Student: The target is an ArpU family transcriptional regulator from Liquorilactobacillus satsumensis. Its site mixes greasy side chains with charges of both signs, mostly on a helical surface. How does a binder cover the greasy parts without stranding the charges? We begin with a 76-residue minibinder.

Target: MLLDELNEEKTIQNVNTLLENYDRLKRIAHSSLDLKSPKFDDMPKAQSIKNPSEEKIVRRLQAKQEFDAINKSIENLPGEHGRYRYILKQLYIYRTRPVEKIYRELHIEKDAYSKLKREALLAFAESFLIEDLLDWSPKTEIEQKSDRI

Starting binder: SREFERFMRRLAREPRVSPADQLEVLRRARRAGLISRRLYEAARDFVRLRNAEGREDEANDTFMFLLRFIMRRAAQ

Predicted structure:
């Protein structure tokens, strides 16, 4: 068995959990790791705080990596006219528009938007390299039941 | 060791340190107990990725920060 059946619902949950942290990752990633402060002629007292703990350094390096990987994966999403990219940017990066405005600007209906959003999230999971977001666990009985009805 | 400290001091005077030397310093610092395994792995992955992406200035800037951090610990 080379590949099991993808659990799309859990895969989408993994992507959503990651992308909901975008703003926090952005803030941590932009925190200064600046040892250059002691080189400023006008900052003599700041030298007492110029040596951050290893844990702070690790957090910032990891956040920079994750933040960059998220941005890169969103920018490289497939599809004509960048609709996947547009949807994920609106939902997780800008976060200023209600969903209704998003699909209205795409000139599509809500059902078509829901399909496109689902496709965008799965495409993100397939291309994201620094962490495995794909879930291969079996679907629950409730999830399988919806296929019958 | 005095040889490792001399090596680091030489690199600290250069405007740019090669990716190979970046990784060598990190590896030797970890081996000498000057940085934790967790910091070593985070730093190694960071500079590796940035250099592979052609973002060599970012890798170098972060490495120079880490080099000074390591040198300070070696002097203690």
């Amino acid at each position: 068995m080379l590949l099991d059946e993808l659990n799309e619902e859990k895969t989408i949950q993994n992507v959503n959990t990651l992308l909901e942290n975008y703003d926090r990752l952005k803030r941590i990633a932009h925190s200064s790791l600046d040892l250059k402060s002691p080189k400023f002629d006008d900052m003599p007292k700041a030298q007492s705080i110029k040596n951050p703990s290893e844990e702070k350094i690790v957090r910032r390096l990891q956040a920079k990596q994750e933040f960059d990987a998220i941005n890169k994966s969103i920018e490289n999403l497939p599809g004509e006219h960048g609709r996947y990219r547009y949807i994920l940017k609106q939902l997780y990066i800008y976060r200023t528009r209600p969903v209704e405005k998003i699909y209205r600007e795409l000139h599509i209906e809500k059902d078509a938007y829901s399909k496109l959003k689902r496709e965008a999230l799965l495409a993100f999971a397939e291309s994201f390299l620094i962490e495995d977001l794909l879930d291969w666990s079996p679907k629950t009985e409730i999830e399988q039941k919806s296929d019958r009805i | 060791s005095r040889e490792f400290e001399r090596f680091m001091r030489r690199l600290a005077r250069e405007p740019r340190v090669s990716p190979a030397d970046q990784l060598e310093v990190l590896r030797r610092a970890r081996r000498a107990g000057l940085i934790s395994r967790r910091l070593y792995e985070a730093a190694r992955d960071f500079v590796r990725l940035r250099n592979a992406e052609g973002r060599e200035d970012e890798a170098n800037d972060t490495f120079m920060f880490l080099l000074r951090f390591i040198m300070r610990r070696a002097a203690q």

Tutor: It has to match shape and charge together. Every structure and outcome here is computed, and only experiments could confirm them.

Student: The first step edits the binder with L49F, R50K and R72L. On helix 3, L49 grazes target Q65, while R50 hydrogen-bonds to Q65 and pairs with target D68. On helix 4, R72 hydrogen-bonds to target N51.

Tutor: Predicted binding is improved, and this becomes the working design. F49 rests against target Q65 and I130, K50 keeps the D68 salt bridge, and L72 meets target L35. Binder E58 also gains a salt bridge to target K64. Added nonpolar contact may outweigh the lost hydrogen bonds, though no single edit can take the credit.

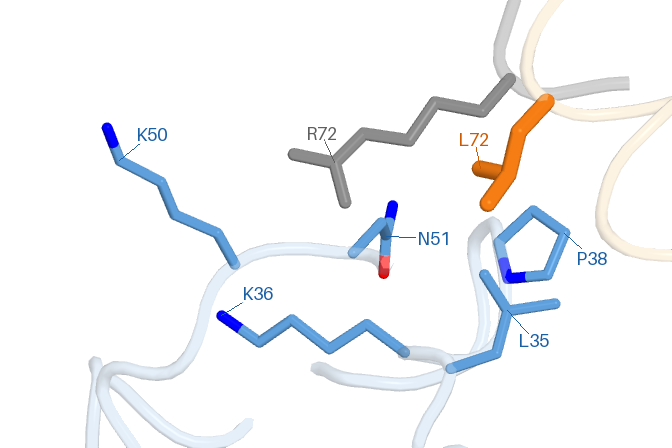
R72L near target L35 and N51, with the old side chain gray, the new one orange and target residues blue. Each close-up shows one of several predicted models, with close polar atoms joined by dashes; the text counts only contacts that most of the models share.

Student: What about K50R with F69L? K50 pairs with target D68, and F69, on helix 4, lies against target L35, E54 and I57.

Tutor: Computed binding goes down. R50 keeps the salt bridge, but L69 only brushes I57, and binder F49 loses target I130. Leucine probably covers less than the ring did, although the arginine may contribute.

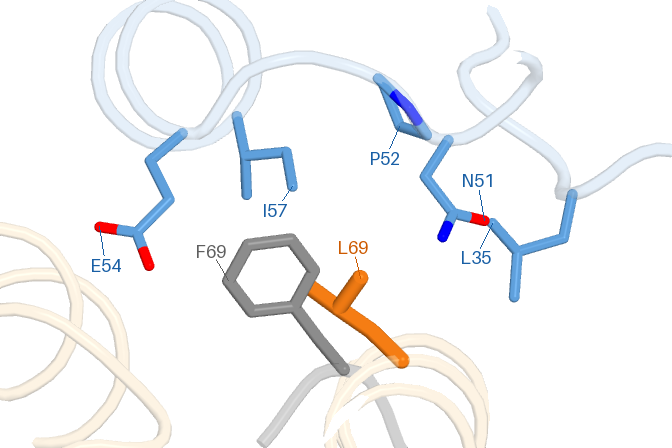
F69L beside target L35, E54 and I57.

Student: Now I35K, E53N and E58D. Loop residue I35 skims target E54, and E53 pairs with target K72. E58, on helix 4, pairs with target K64 but lies near the like-charged D68.

Tutor: Predicted binding is sharply reduced, and no reliable bound arrangement emerges. Disturbing the salt bridges or charging the loop could be responsible.

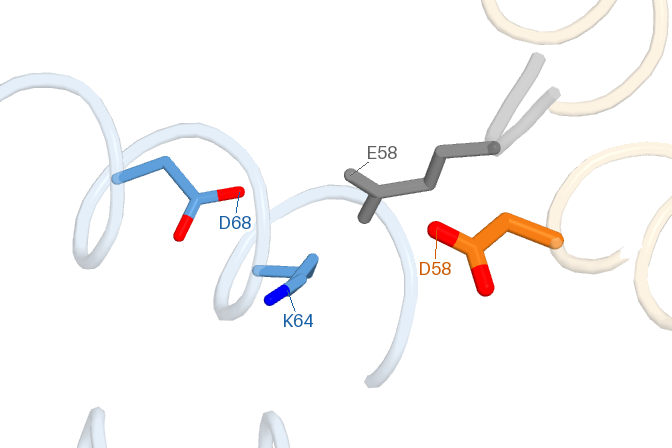
E58D near target K64 and D68, with the variant laid onto the earlier design's pose.

Student: And I35L, E58N and F65Y? I35 and E58 sit as before, while F65, on helix 4, nestles against target L33, L35 and I57.

Tutor: Computed binding goes down. The new leucine still skims target E54 and Y65 keeps the same neighbours, but N58 makes no lasting contact. The cost may be the missing salt bridge, or a hydroxyl in greasy surroundings.

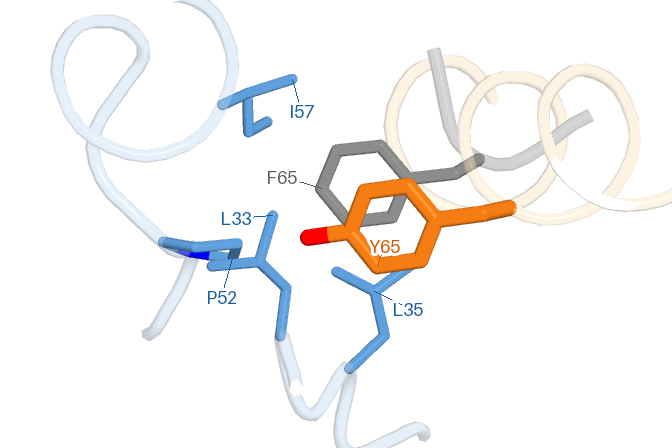
F65Y among target L33, L35, P52 and I57.

Student: What does D45S do alone? D45, on helix 3, hardly reaches target Q65.

Tutor: Computed binding goes up, so the working design takes S45. The serine hydrogen-bonds to Q65, and binder F49 gains contact with target A69. A small, neutral hydroxyl seems to suit the glutamine's amide better than a carboxylate, which is costly to strip of water.

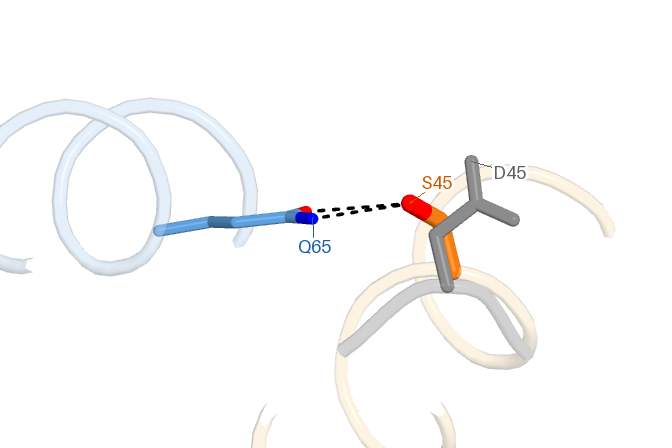
D45S beside target Q65.

Student: Next come R38F, E53R and R68H. R38 leans on target V58, E53 on target K72, and R68 on target L35.

Tutor: Predicted binding is greatly reduced. F38 scarcely reaches V58, H68 only grazes target F40, and R53 puts a positive charge near K72. Repulsion and poorer packing could both matter.

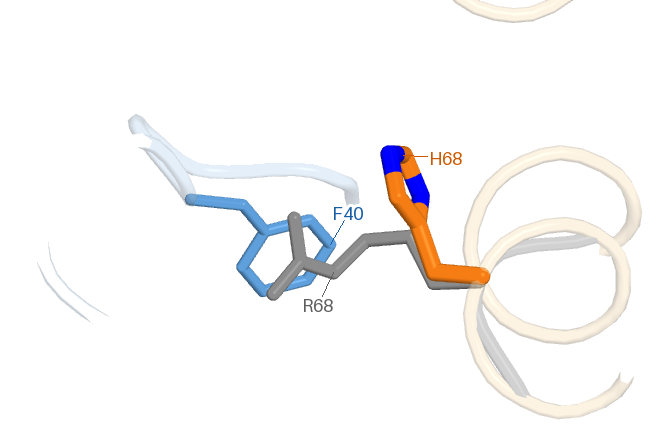
R68H near target F40, with the old binder laid onto the new pose.

Student: Consider F49E with E58I. F49 covers target Q65, A69 and I130, and E58 pairs with target K64.

Tutor: The pair reduces predicted binding. E49 hydrogen-bonds to Q65, but gives up the ring's packing and brings negative charge near target D68. I58 finds no stable partner. One new hydrogen bond apparently cannot repay those losses.

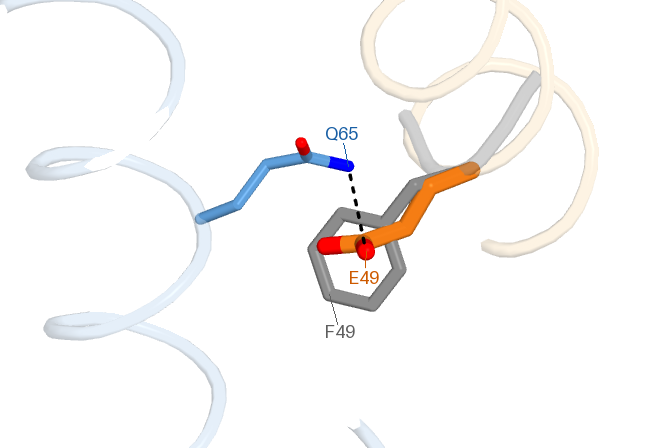
F49E beside target Q65, with the old binder laid onto the new pose.

Student: How about F65Q and L66K? F65 sits against target L33, L35 and I57, and its neighbour L66 just brushes I57.

Tutor: Computed binding goes down steeply, with no dependable placement of the binder. Both edits offer polar groups to a greasy patch, and the lysine might also disturb the binder's own core.

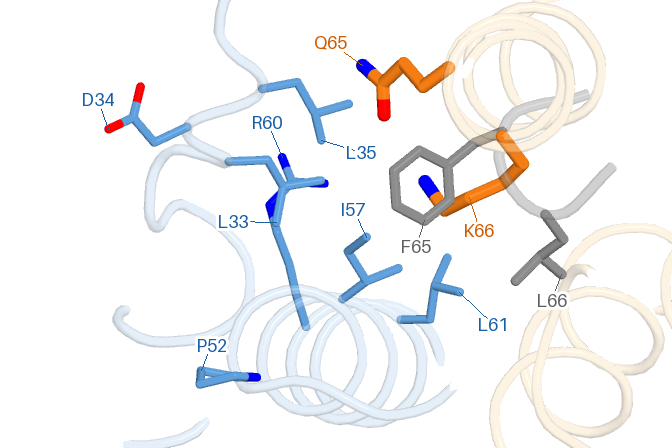
F65Q and L66K near target L33, L35, I57 and L61.

Student: Take L39N by itself. L39, on helix 3, fits against target E54, I57 and V58.

Tutor: Predicted binding is heavily reduced, and the complex becomes uncertain. This time the loss belongs to one edit. Asparagine is near leucine in size, so the likely trouble is a polar amide facing nonpolar I57 and V58.

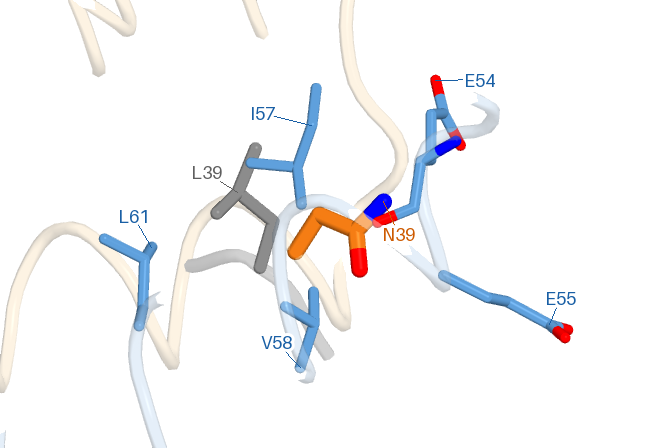
L39N near target E54, I57, V58 and L61.

Student: What of S1D, S45R and F65Y? S1 has no regular target contact, S45 hydrogen-bonds to target Q65, and F65 occupies its greasy patch.

Tutor: Together they reduce predicted binding. D1 still has no partner, R45 rests on Q65 without the hydrogen bond, and Y65 loses target L33. Binder F49 also leaves Q65 and A69, suggesting that arginine crowds this spot. Tyrosine has now appeared in two setbacks, but never alone.

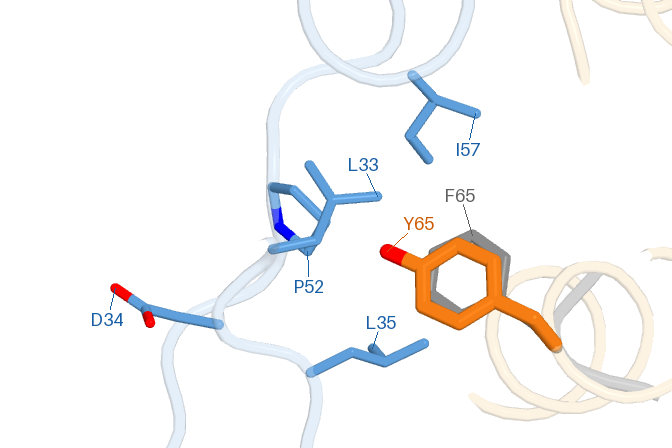
F65Y near target L33, L35 and I57.

Student: Suppose E58D comes alone. E58 still pairs with target K64 and lies near D68.

Tutor: Predicted binding is essentially unchanged, and the working design keeps E58. The shorter D58 loses the salt bridge and stays near D68. That bridge therefore seems dispensable, and the earlier collapse involving E58D more likely reflects I35K, E53N or the combination.

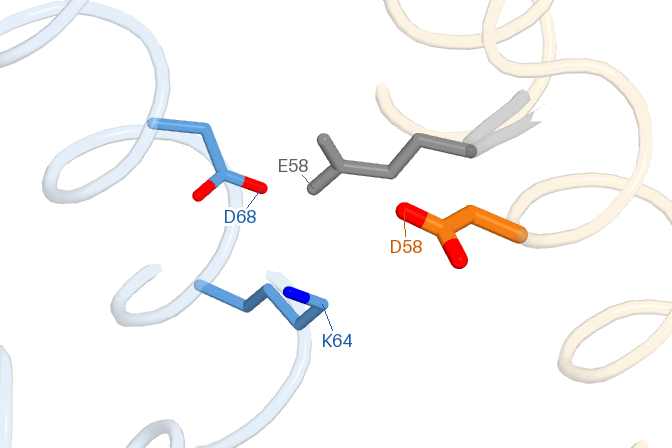
E58D beside target K64 and D68.

Student: Then I35P, A43Q and R68L? I35 skims target E54, A43 on helix 3 barely reaches target L61, and R68 leans on target L35.

Tutor: Computed binding goes far down, leaving no trustworthy pose to inspect. Proline could distort the loop before helix 3, or glutamine could sit poorly beside L61, but the cause is unresolved.

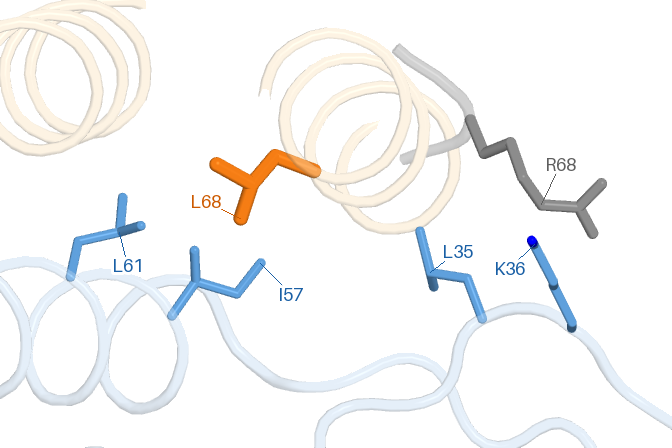
R68L near target L35 and K36, with the variant laid onto the earlier design's pose.

Student: What happens with A42V and S45L? On helix 3, A42 touches target V58 and S45 hydrogen-bonds to target Q65.

Tutor: Predicted binding is reduced. V42 meets target L61 instead, L45 only grazes Q65, and binder F49 loses target A69. Larger greasy side chains may hold the helices apart here, and leucine cannot replace the hydrogen bond.

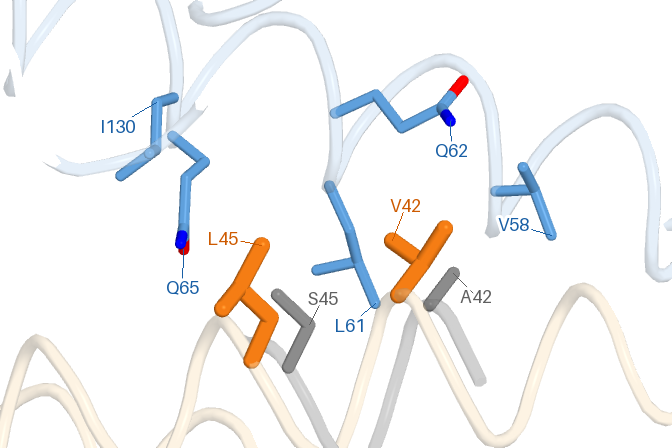
A42V and S45L near target V58, L61, Q62 and Q65.

Student: Now L39H, R68V and R73H. L39 contacts target E54, I57 and V58, R68 touches target L35, and R73, on helix 4, forms a salt bridge with E54.

Tutor: Computed binding goes down sharply, and the binder has no convincing position. A polar ring at 39 is a suspect, given the asparagine result, but removing the arginines may also hurt.

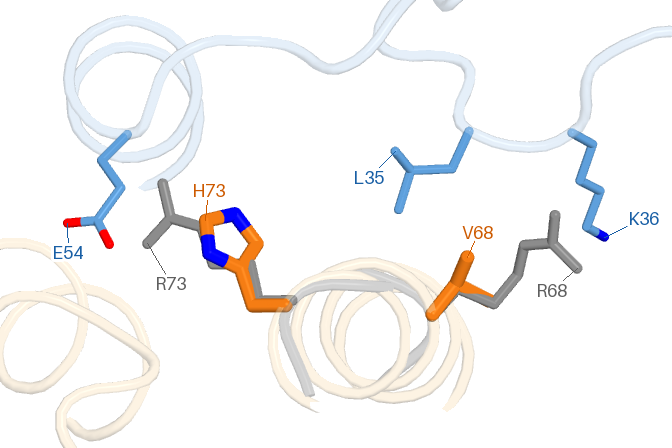
R68V and R73H near target L35, K36 and E54, with the variant laid onto the earlier design's pose.

Student: And L39R alone? The leucine lies against target I57 and V58, and also the acidic E54.

Tutor: The reduction in predicted binding is large, again without a credible pose. Any attraction to E54 apparently fails to offset placing a long, charged side chain against a nonpolar surface.

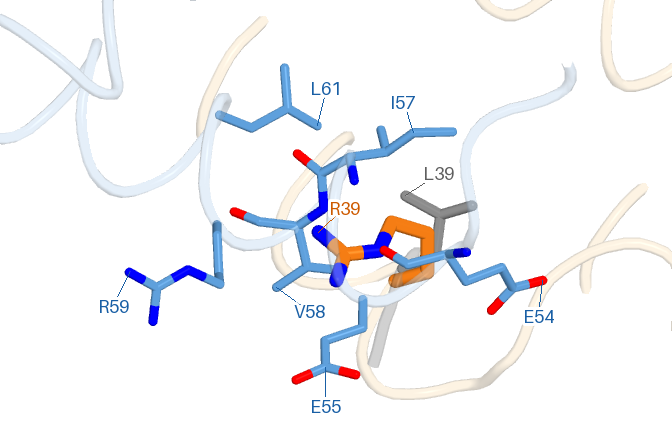
L39R near target E54, E55, I57 and V58, with the variant laid onto the earlier design's pose.

Student: How do R38E, S45A and F46E fare? Along helix 3, R38 touches target V58, S45 bonds to target Q65, and F46 lies across target L61 and K64.

Tutor: Predicted binding is strongly reduced. E38 still touches V58, but A45 loses the hydrogen bond. E46 keeps L61 and pairs with K64, yet sits near target D68, while binder F49 leaves Q65 and A69. The new salt bridge probably cannot compensate for lost aromatic cover and nearby repulsion.

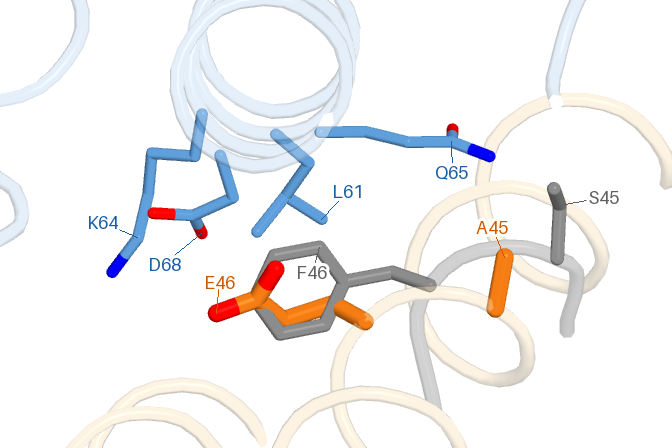
F46E and S45A near target L61, K64, Q65 and D68.

Student: What about A43M? A43 has only a glancing contact with target L61.

Tutor: Computed binding stays about level, so A43 remains. M43 does settle against L61, and binder F49 gains contact with target D68. There seems to be room for methionine, but the added contacts bring no clear benefit.

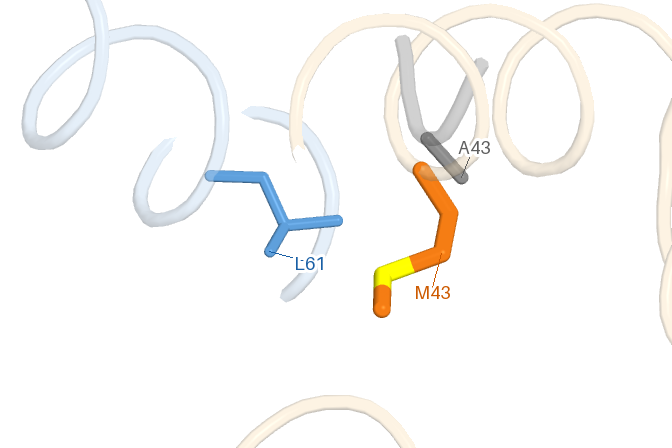
A43M beside target L61.

Student: Consider R55D with T62V. Loop residue R55 has no consistent target contact, and T62, on helix 4, grazes target L61.

Tutor: Predicted binding is improved, and both edits join the working design. D55 still has no steady partner, V62 still only grazes L61, and binder K50 now lies near the like-charged target K64. These contacts do not explain the gain. Valine may suit the greasy neighbourhood, or aspartate may steady the loop.

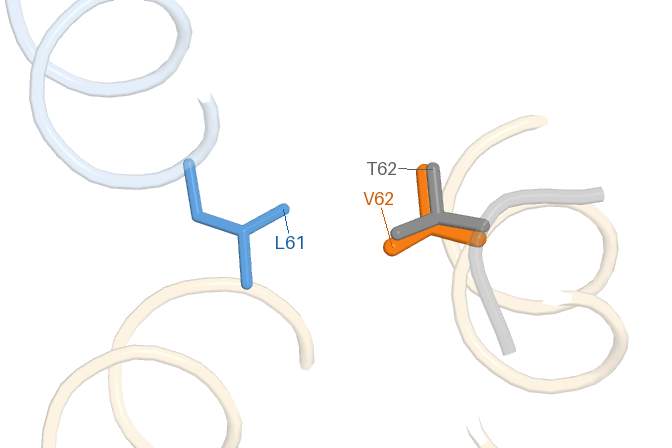
T62V beside target L61.

Student: Which design is best overall?

Tutor: This last one, carrying D45S, L49F, R50K, R55D, T62V and R72L. Its predicted binding is greatly improved over the start, and its modelled interface is confident.

Final binder: SREFERFMRRLAREPRVSPADQLEVLRRARRAGLISRRLYEAARSFVRFKNAEGDEDEANDVFMFLLRFIMLRAAQ

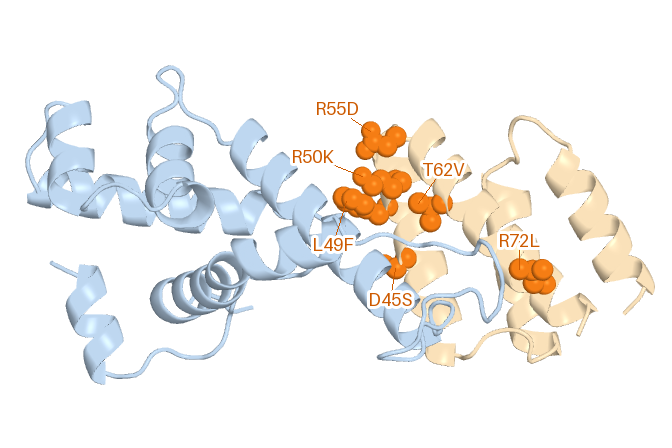
The whole final complex, with the target pale blue, the binder pale orange and side chains that differ from the start as orange spheres.

Student: So what does this target want from a binder?

Tutor: The predictions favor a nonpolar strip on helices 3 and 4. The clearest case is binder L39 against target I57 and V58. Phenylalanines extend the strip: F65 on target L35 and I57, F69 on E54 and I57, F46 on L61, K64 and Q65, and F49 on Q65, A69 and I130. Evidence for those rings comes from combined edits. Small residues are favored between them, with A42 against target V58 and especially S45 hydrogen-bonding to Q65.

Polar partners border the strip. Binder S36 and R73 engage target E54, K50 pairs with target D68, and E53 with target K72, while the bridge from binder E58 to target K64 appears optional.

Above all, the predictions argue against polar or charged replacements at binder position 39. More tentatively, they disfavor trading away the phenylalanines, adding bulk at 45, or introducing an acid near target D68 or a base near target K72.